Changes to a helical minibinder against a bacterial DUF6933 domain-containing protein

A phenylalanine set among arginine, histidine and lysine side chains marks the site considered here on the target, a bacterial DUF6933 domain-containing protein. The binder is a 64-residue minibinder that meets it with two helices. Every structure and outcome below reflects a computed view of the interface rather than a laboratory measurement.

Target sequence: MILYLTKETIETYKVKMPYEMRRFHKKLANSLIEKEKGNRILEWGGKIFYFDKRKCLQVINFESKFTLFFFDFKEIEDVGEYISHYLFEIYKNNIEMKKLLEKYFVESPILCLSSLKDKSIIATLNYTQRAFADNGDRFYDFIQNGILKTIEINKKINFEYLFSKKVENKTEYFYSNEMFEETLKKRYKSKD

Starting binder: NKEEIEELIEELIEALDELLEEFKKFPNNPGADFWEYEFKIIKYFKIFFLFVKLLIKEVKKEKR

Structure prediction before any mutation:
Amino acid sequence: MILYLTKETIETYKVKMPYEMRRFHKKLANSLIEKEKGNRILEWGGKIFYFDKRKCLQVINFESKFTLFFFDFKEIEDVGEYISHYLFEIYKNNIEMKKLLEKYFVESPILCLSSLKDKSIIATLNYTQRAFADNGDRFYDFIQNGILKTIEINKKINFEYLFSKKVENKTEYFYSNEMFEETLKKRYKSKD
Amino acid sequence: NKEEIEELIEELIEALDELLEEFKKFPNNPGADFWEYEFKIIKYFKIFFLFVKLLIKEVKKEKR
Repeated sequence: MILYLTKETIETYKVKMPYEMRRFHKKLANSLIEKEKGNRILEWGGKIFYFDKRKCLQVINFESKFTLFFFDFKEIEDVGEYISHYLFEIYKNNIEMKKLLEKYFVESPILCLSSLKDKSIIATLNYTQRAFADNGDRFYDFIQNGILKTIEINKKINFEYLFSKKVENKTEYFYSNEMFEETLKKRYKSKD
Repeated sequence: NKEEIEELIEELIEALDELLEEFKKFPNNPGADFWEYEFKIIKYFKIFFLFVKLLIKEVKKEKR
């Protein structure tokens, strides 16, 4: 998988890019990036944000716009495990999706870091936080008994918020979970 | 050249040692989610295969 990070995110988390890695890891990262580049279901964009004076990371899937918020996120090296953890938690009661997610993470088990330059993805990252507010929601509204309900936030943005895309000069609306699920089903299921 | 291949082999050994250390952190809780443990094992074998595949590719480049 490839995670493309904004300049601010790279600087703030002191991200070690592939060109700064030891020769073997650099060659591996460059090889995987070249192989997987353009496969948008394996590509994620990432942007830092702040909540409750703590560093947080937002990620979005290039293909589906499936969005995850990681609160009080300290180490960029943990991002791959955060993505897998939240996806398996979101789909824990959906056996079909759990099996598809296993195939997804087995197909591309190493997360490589790169710079985010896609202006459409940057705009979508900026929009999703505003869309949360535009639907009358705030992250603070998910605090119960002093605990931030991060799974509920990450479910709501993907299952209850409409995203938009342009198809042949028309705006089409979709839920990002449905696009993500459909894409994984098409990719990993036998067609009979 | 032979020296470049030897360096890559040494770096592969170091990468495999790092992978082994991550695998040792693997929770040994058989009463939890069995799918998670089986999935992690398969994932680590896939990573090992990618490391070996990279080495083979670099060795073939040196023989040209």

Binder helix 1 runs past target Arg22, Arg23, Phe24 and His25. Helix 2 also reaches Phe24 and extends over a largely nonpolar target surface that includes Leu28, Phe105, Val106, Pro109 and Ile110. Each round alters the current lead, initially the starting binder, and is compared with it.

Round 1. When E4I is applied, binding to the target is predicted to weaken. Binder Glu4, early in helix 1, makes a backbone hydrogen bond with target Arg23, whereas the variant cannot be placed reliably. Isoleucine may suit this positively charged neighbourhood less well than an acid.

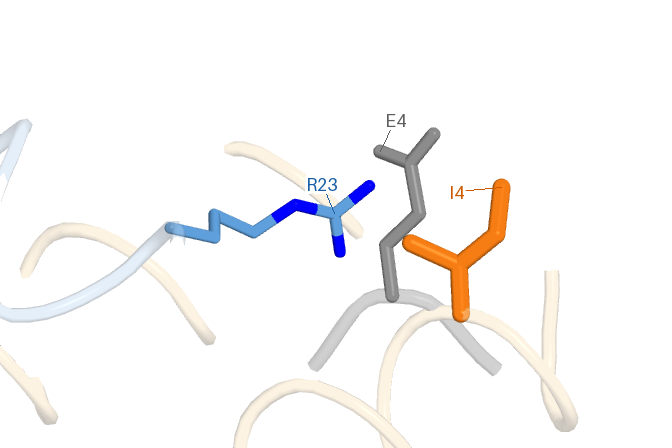
E4I beside target Arg23, with the old side chain gray, the new one orange and the target's residues blue. Only one of the repeated predictions is pictured each time, with dashes for its possible hydrogen bonds; the discussion ignores those that don't recur across predictions.

Round 2. The E11Q/I47M variant is compared with the current lead, and its predicted binding is judged worse. Binder Glu11 in helix 1 lies against target Arg23 and Phe24 and hydrogen-bonds to the Phe24 backbone, while Ile47 in helix 2 covers target Pro109 and Ile110. No dependable complex emerges, and the effects of the two changes cannot be separated.

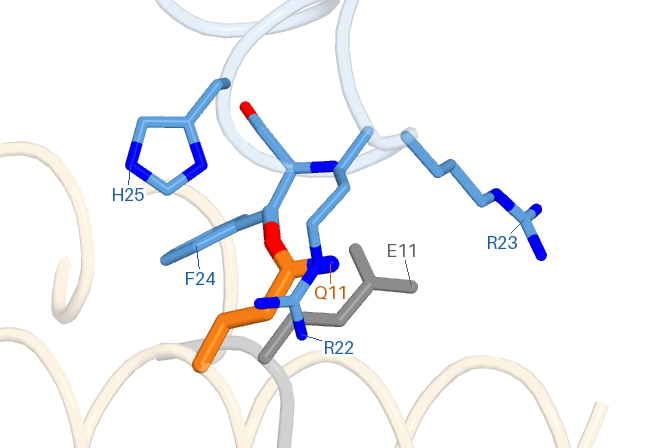
E11Q with target Arg22, Arg23, Phe24 and His25.

Round 3. The L55Y variant is modelled as a worse binder than the current lead. Binder Leu55 in helix 2 has no consistent contact with the target, and the variant's placement is uncertain, so the contacts do not explain the result.

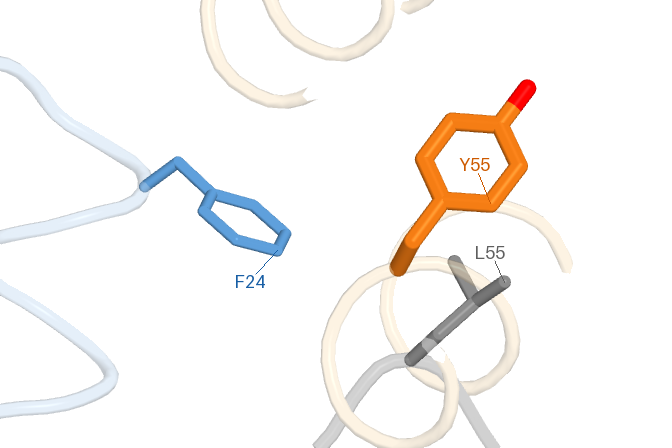
L55Y near target Phe24.

Round 4. The L8Y/E58W variant is expected to bind less strongly. Binder Leu8 in helix 1 only grazes target Arg23, Phe24 and Lys27, while Glu58 in helix 2 rests on Lys27 and forms a salt bridge with it. Added aromatic bulk or the lost charge could account for the variant's lack of a clear binding mode.

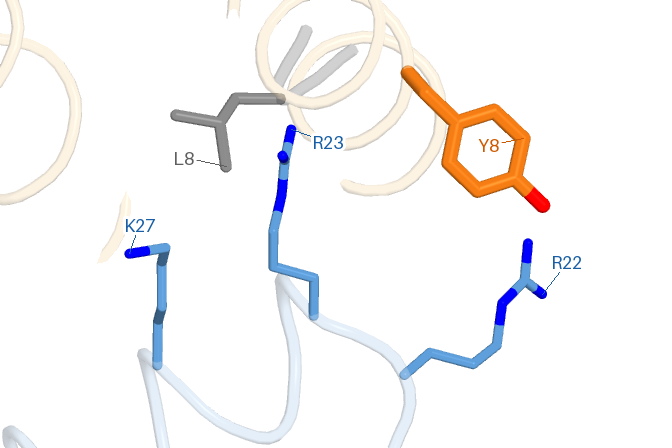
L8Y, laid onto the earlier design's pose, with target Arg22, Arg23 and Lys27.

Round 5. If the binder receives E7Y, it is predicted to bind less strongly. Binder Glu7 in helix 1 forms a salt bridge with target Arg23. Neutral tyrosine cannot reproduce that pairing, which may be why the modelled complex becomes unreliable.

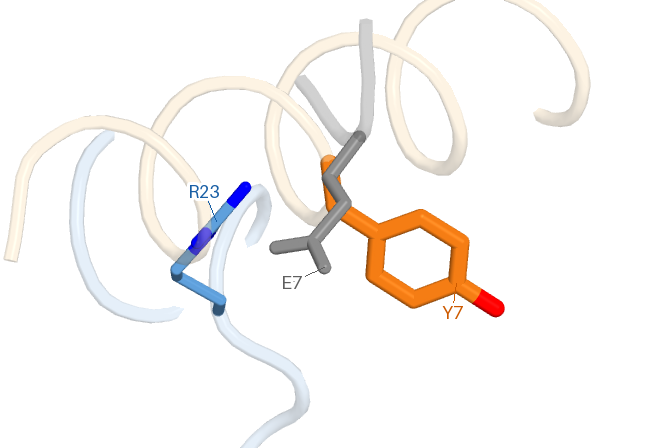
E7Y, superposed on the earlier design's pose, with target Arg23.

Round 6. With W35Y/E58T applied, computed binding weakens. Binder Trp35 in helix 2 lies against target Lys98 and Glu102, and tyrosine offers those long side chains a smaller ring. Threonine also removes the charge with which binder Glu58 meets target Lys27. Either change might underlie the poorly defined complex.

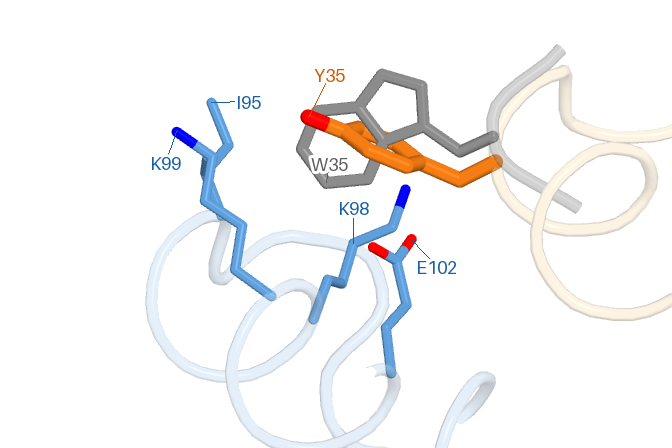
W35Y with target Ile95, Lys98, Lys99 and Glu102.

Round 7. Set against the current lead, E18D/E58D is judged worse in predicted binding. Binder Glu18 in helix 1 hydrogen-bonds to target His25, and binder Glu58 pairs with target Lys27. The variant keeps both charges yet has no trustworthy placement, suggesting that side-chain reach or aspartate's lower helix propensity matters at one or both positions.

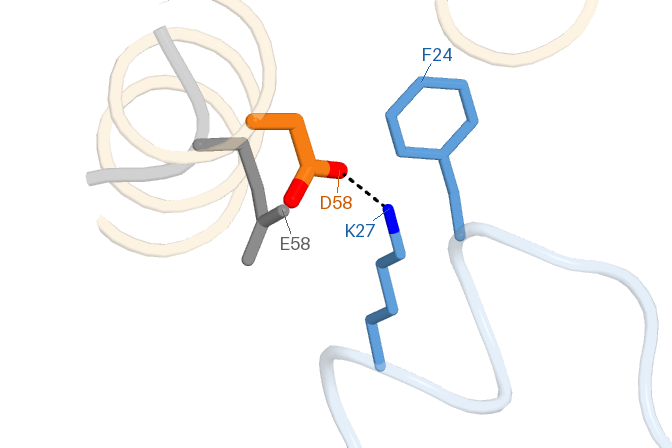
E58D with target Phe24 and Lys27.

Round 8. Toward this target, E7D/E11Q is predicted to be a poorer binder than the current lead. The changes shorten the acid that pairs with target Arg23 and neutralize the one that bonds to the target Phe24 backbone. The resulting model is too uncertain to show which is responsible.

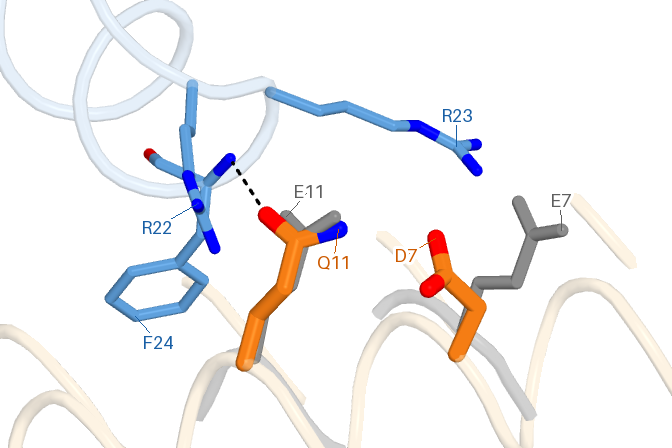
E7D/E11Q with target Arg22, Arg23 and Phe24.

Round 9. The F51K variant is expected to bind less strongly. Binder Phe51 in helix 2 sits against target Phe24 and Leu28, and with lysine no convincing arrangement is found. Burying a charge on that nonpolar patch is probably costly.

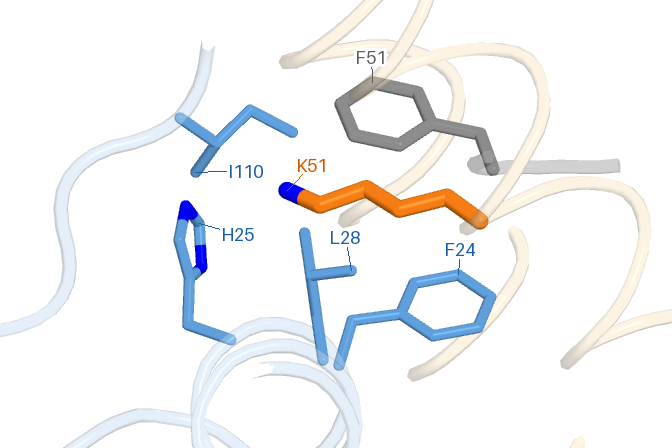
F51K with target Phe24, His25, Leu28 and Ile110.

Round 10. If W35D/K43I is introduced, predicted binding falls. Aspartate replaces the binder's broad indole with a negative charge near target Glu102, and isoleucine replaces the helix 2 lysine that leans on target Pro109. Lost packing and charge repulsion are plausible causes, but the variant's position is unresolved and neither change is tested alone.

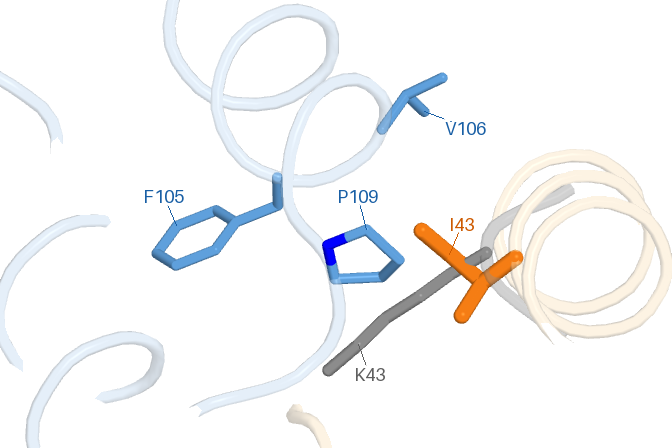
K43I with target Phe105, Val106 and Pro109.

Round 11. When E7P is applied, the modelled interaction weakens. Proline removes the binder's Glu7 salt bridge to target Arg23, as tyrosine does, and again no reliable complex results. Lacking a backbone amide hydrogen, it may also distort helix 1.

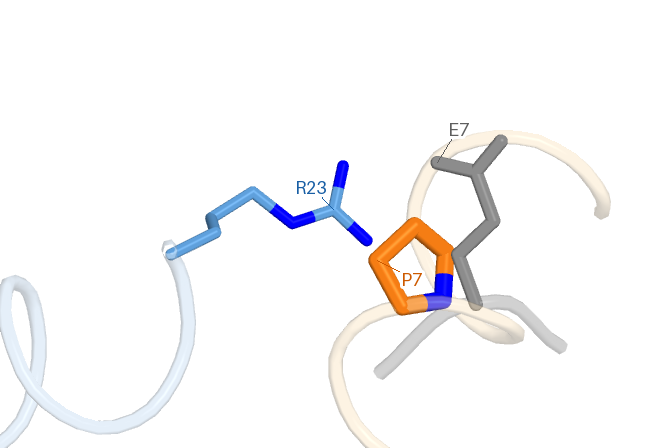
E7P, laid onto the earlier design's pose, with target Arg23.

Round 12. F51D is compared with the current lead, and its computed binding is worse. The binder loses the ring that meets target Phe24 and Leu28 and cannot be positioned with confidence. Both charges fare poorly here, which points to a need for a nonpolar side chain.

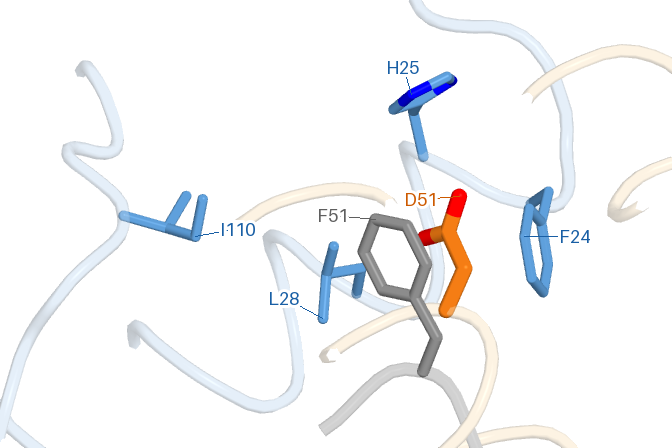
F51D with target Phe24, His25, Leu28 and Ile110.

Round 13. The E14D/L54W variant is modelled as a weaker binder than the current lead. Binder Glu14 in helix 1 forms a salt bridge with target Arg22, and Leu54 in helix 2 fits against target Phe24, Lys27 and Leu28. Aspartate may fall short or tryptophan may crowd the site, although the uncertain model establishes neither.

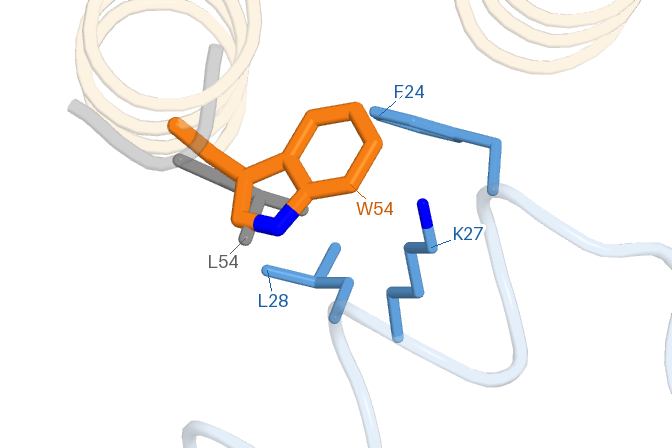
L54W with target Phe24, Lys27 and Leu28.

Round 14. The I42K variant is expected to bind more strongly. Binder Ile42 in helix 2 rests on target Val106, which the new lysine only brushes. Elsewhere, binder Lys46 gains a hydrogen bond to the target Glu107 backbone and binder Leu50 reaches target Leu32. The benefit may therefore come indirectly, from how helix 2 settles. I42K is carried forward.

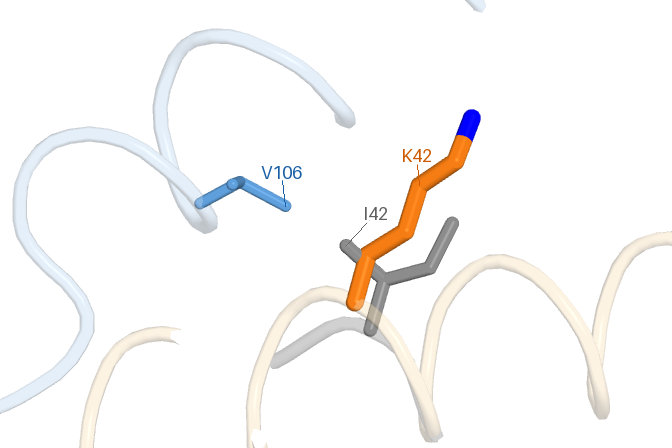
I42K beside target Val106.

Round 15. If the current lead receives L54Q/L55Y, it is predicted to bind more strongly. Binder Gln54 keeps leucine's contacts with target Phe24, Lys27 and Leu28, and Tyr55 lightly touches Phe24. Binder Glu58 switches its salt bridge from target Lys27 to Arg23, binder Glu62 meets Arg23, and binder Leu50 gains target Ile110, while the Lys46 hydrogen bond is lost. An amide may suit the partly polar surroundings of position 54. However, L54Q is never tested alone, and the poor result for L55Y comes from an earlier lead, so credit stays with the pair. Both changes are kept.

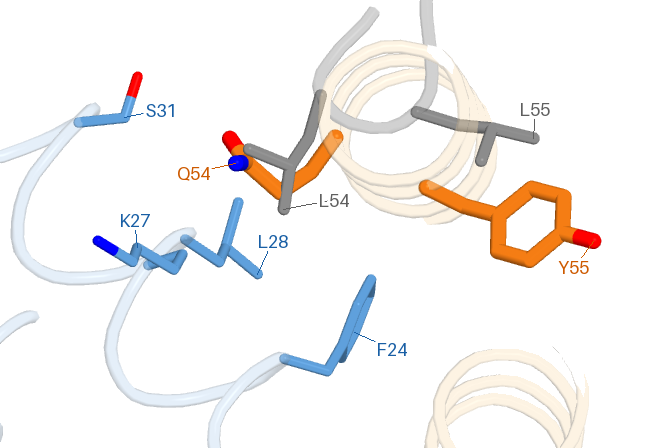
L54Q/L55Y with target Phe24, Lys27, Leu28 and Ser31.

Round 16. When E58A is applied, predicted binding weakens sharply. In the current lead, binder Glu58 pairs with target Arg23 and lies along Lys27. Alanine has neither the charge nor the length for this, and no credible complex remains. This single change implicates the glutamate directly, in keeping with the earlier paired changes to tryptophan, threonine and aspartate.

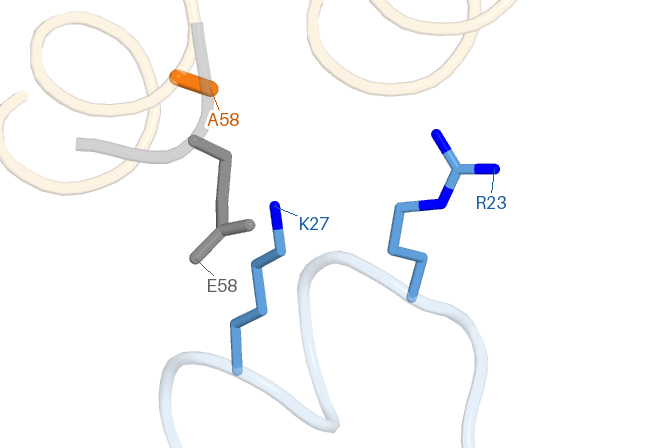
E58A with target Arg23 and Lys27.

Round 17. E11Q is compared with the current lead, and its predicted binding is judged better. Binder Glu11 here contacts target Arg22 and Phe24, with a salt bridge to the former and a hydrogen bond to the backbone of the latter. Gln11 gives up the salt bridge, keeps the rest and adds a hydrogen bond to the target Arg23 backbone, plausibly because an amide can donate as well as accept. The losses in rounds 2 and 8 may thus reflect the accompanying changes or the earlier lead. E11Q is carried forward.

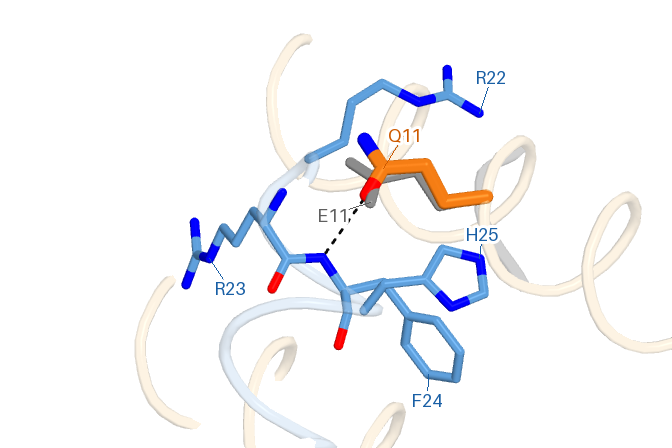
E11Q among target Arg22, Arg23, Phe24 and His25.

Round 18. The K42N/K46L variant is modelled as a far worse binder than the current lead. Binder Lys42 skims target Val106 and binder Lys46 rests on target Pro109, whereas the variant has no well-defined placement. Removing two positive charges from helix 2 near target Glu107 could contribute, as could asparagine's low helix propensity, but the changes are not separated. Neither is kept.

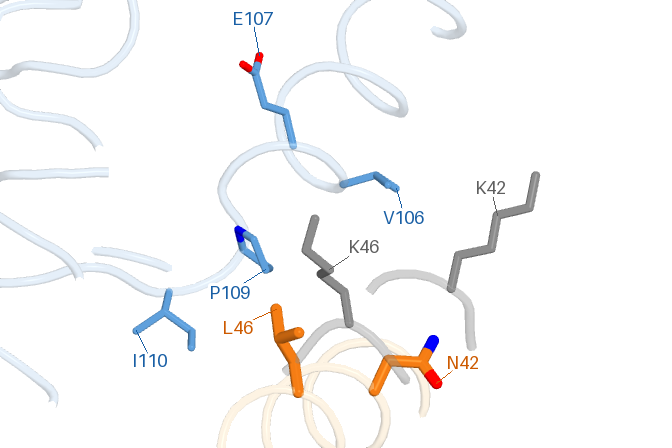
K42N/K46L with target Val106, Glu107, Pro109 and Ile110.

The best design overall is that of round 17, carrying E11Q/I42K/L54Q/L55Y. It is predicted to bind far better than the starting binder, and its interface is modelled with confidence.

Final binder: NKEEIEELIEQLIEALDELLEEFKKFPNNPGADFWEYEFKIKKYFKIFFLFVKQYIKEVKKEKR

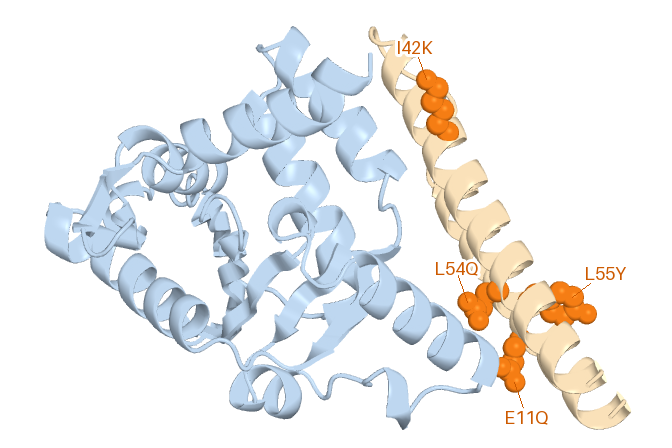
The whole final complex, with the target pale blue, the binder pale orange and the side chains that differ from the start as orange spheres.

The predictions favor a binder that surrounds target Phe24 with uncharged side chains and offers acids to the neighbouring arginines. Binder Leu12, Ala15 and Phe51 supply the nonpolar cover, Gln54 lies alongside, and Gln11 hydrogen-bonds to the target backbone. Binder Glu4, Glu58 and Glu62 pair with target Arg23, and Glu14 with target Arg22. Single changes argue most clearly for keeping Phe51 and Glu58.

Along helix 2, the favored design places the aromatic Trp35 and Phe39 against target Phe88 and Glu102, and the aliphatic Ile47 and Leu50 against target Pro109 and Ile110. It also has lysines at binder positions 42, 43 and 46, with Lys43 pairing with target Glu81.

The predictions disfavor a charge at binder position 51, the tested replacements of Glu4, Glu7 and Glu58, and the joint loss of Lys42 and Lys46. Variants that shorten an interface glutamate to aspartate also fare worse, though each carries a second change. A change that appears in a losing variant can still merit another test on a later lead, as E11Q and L55Y illustrate.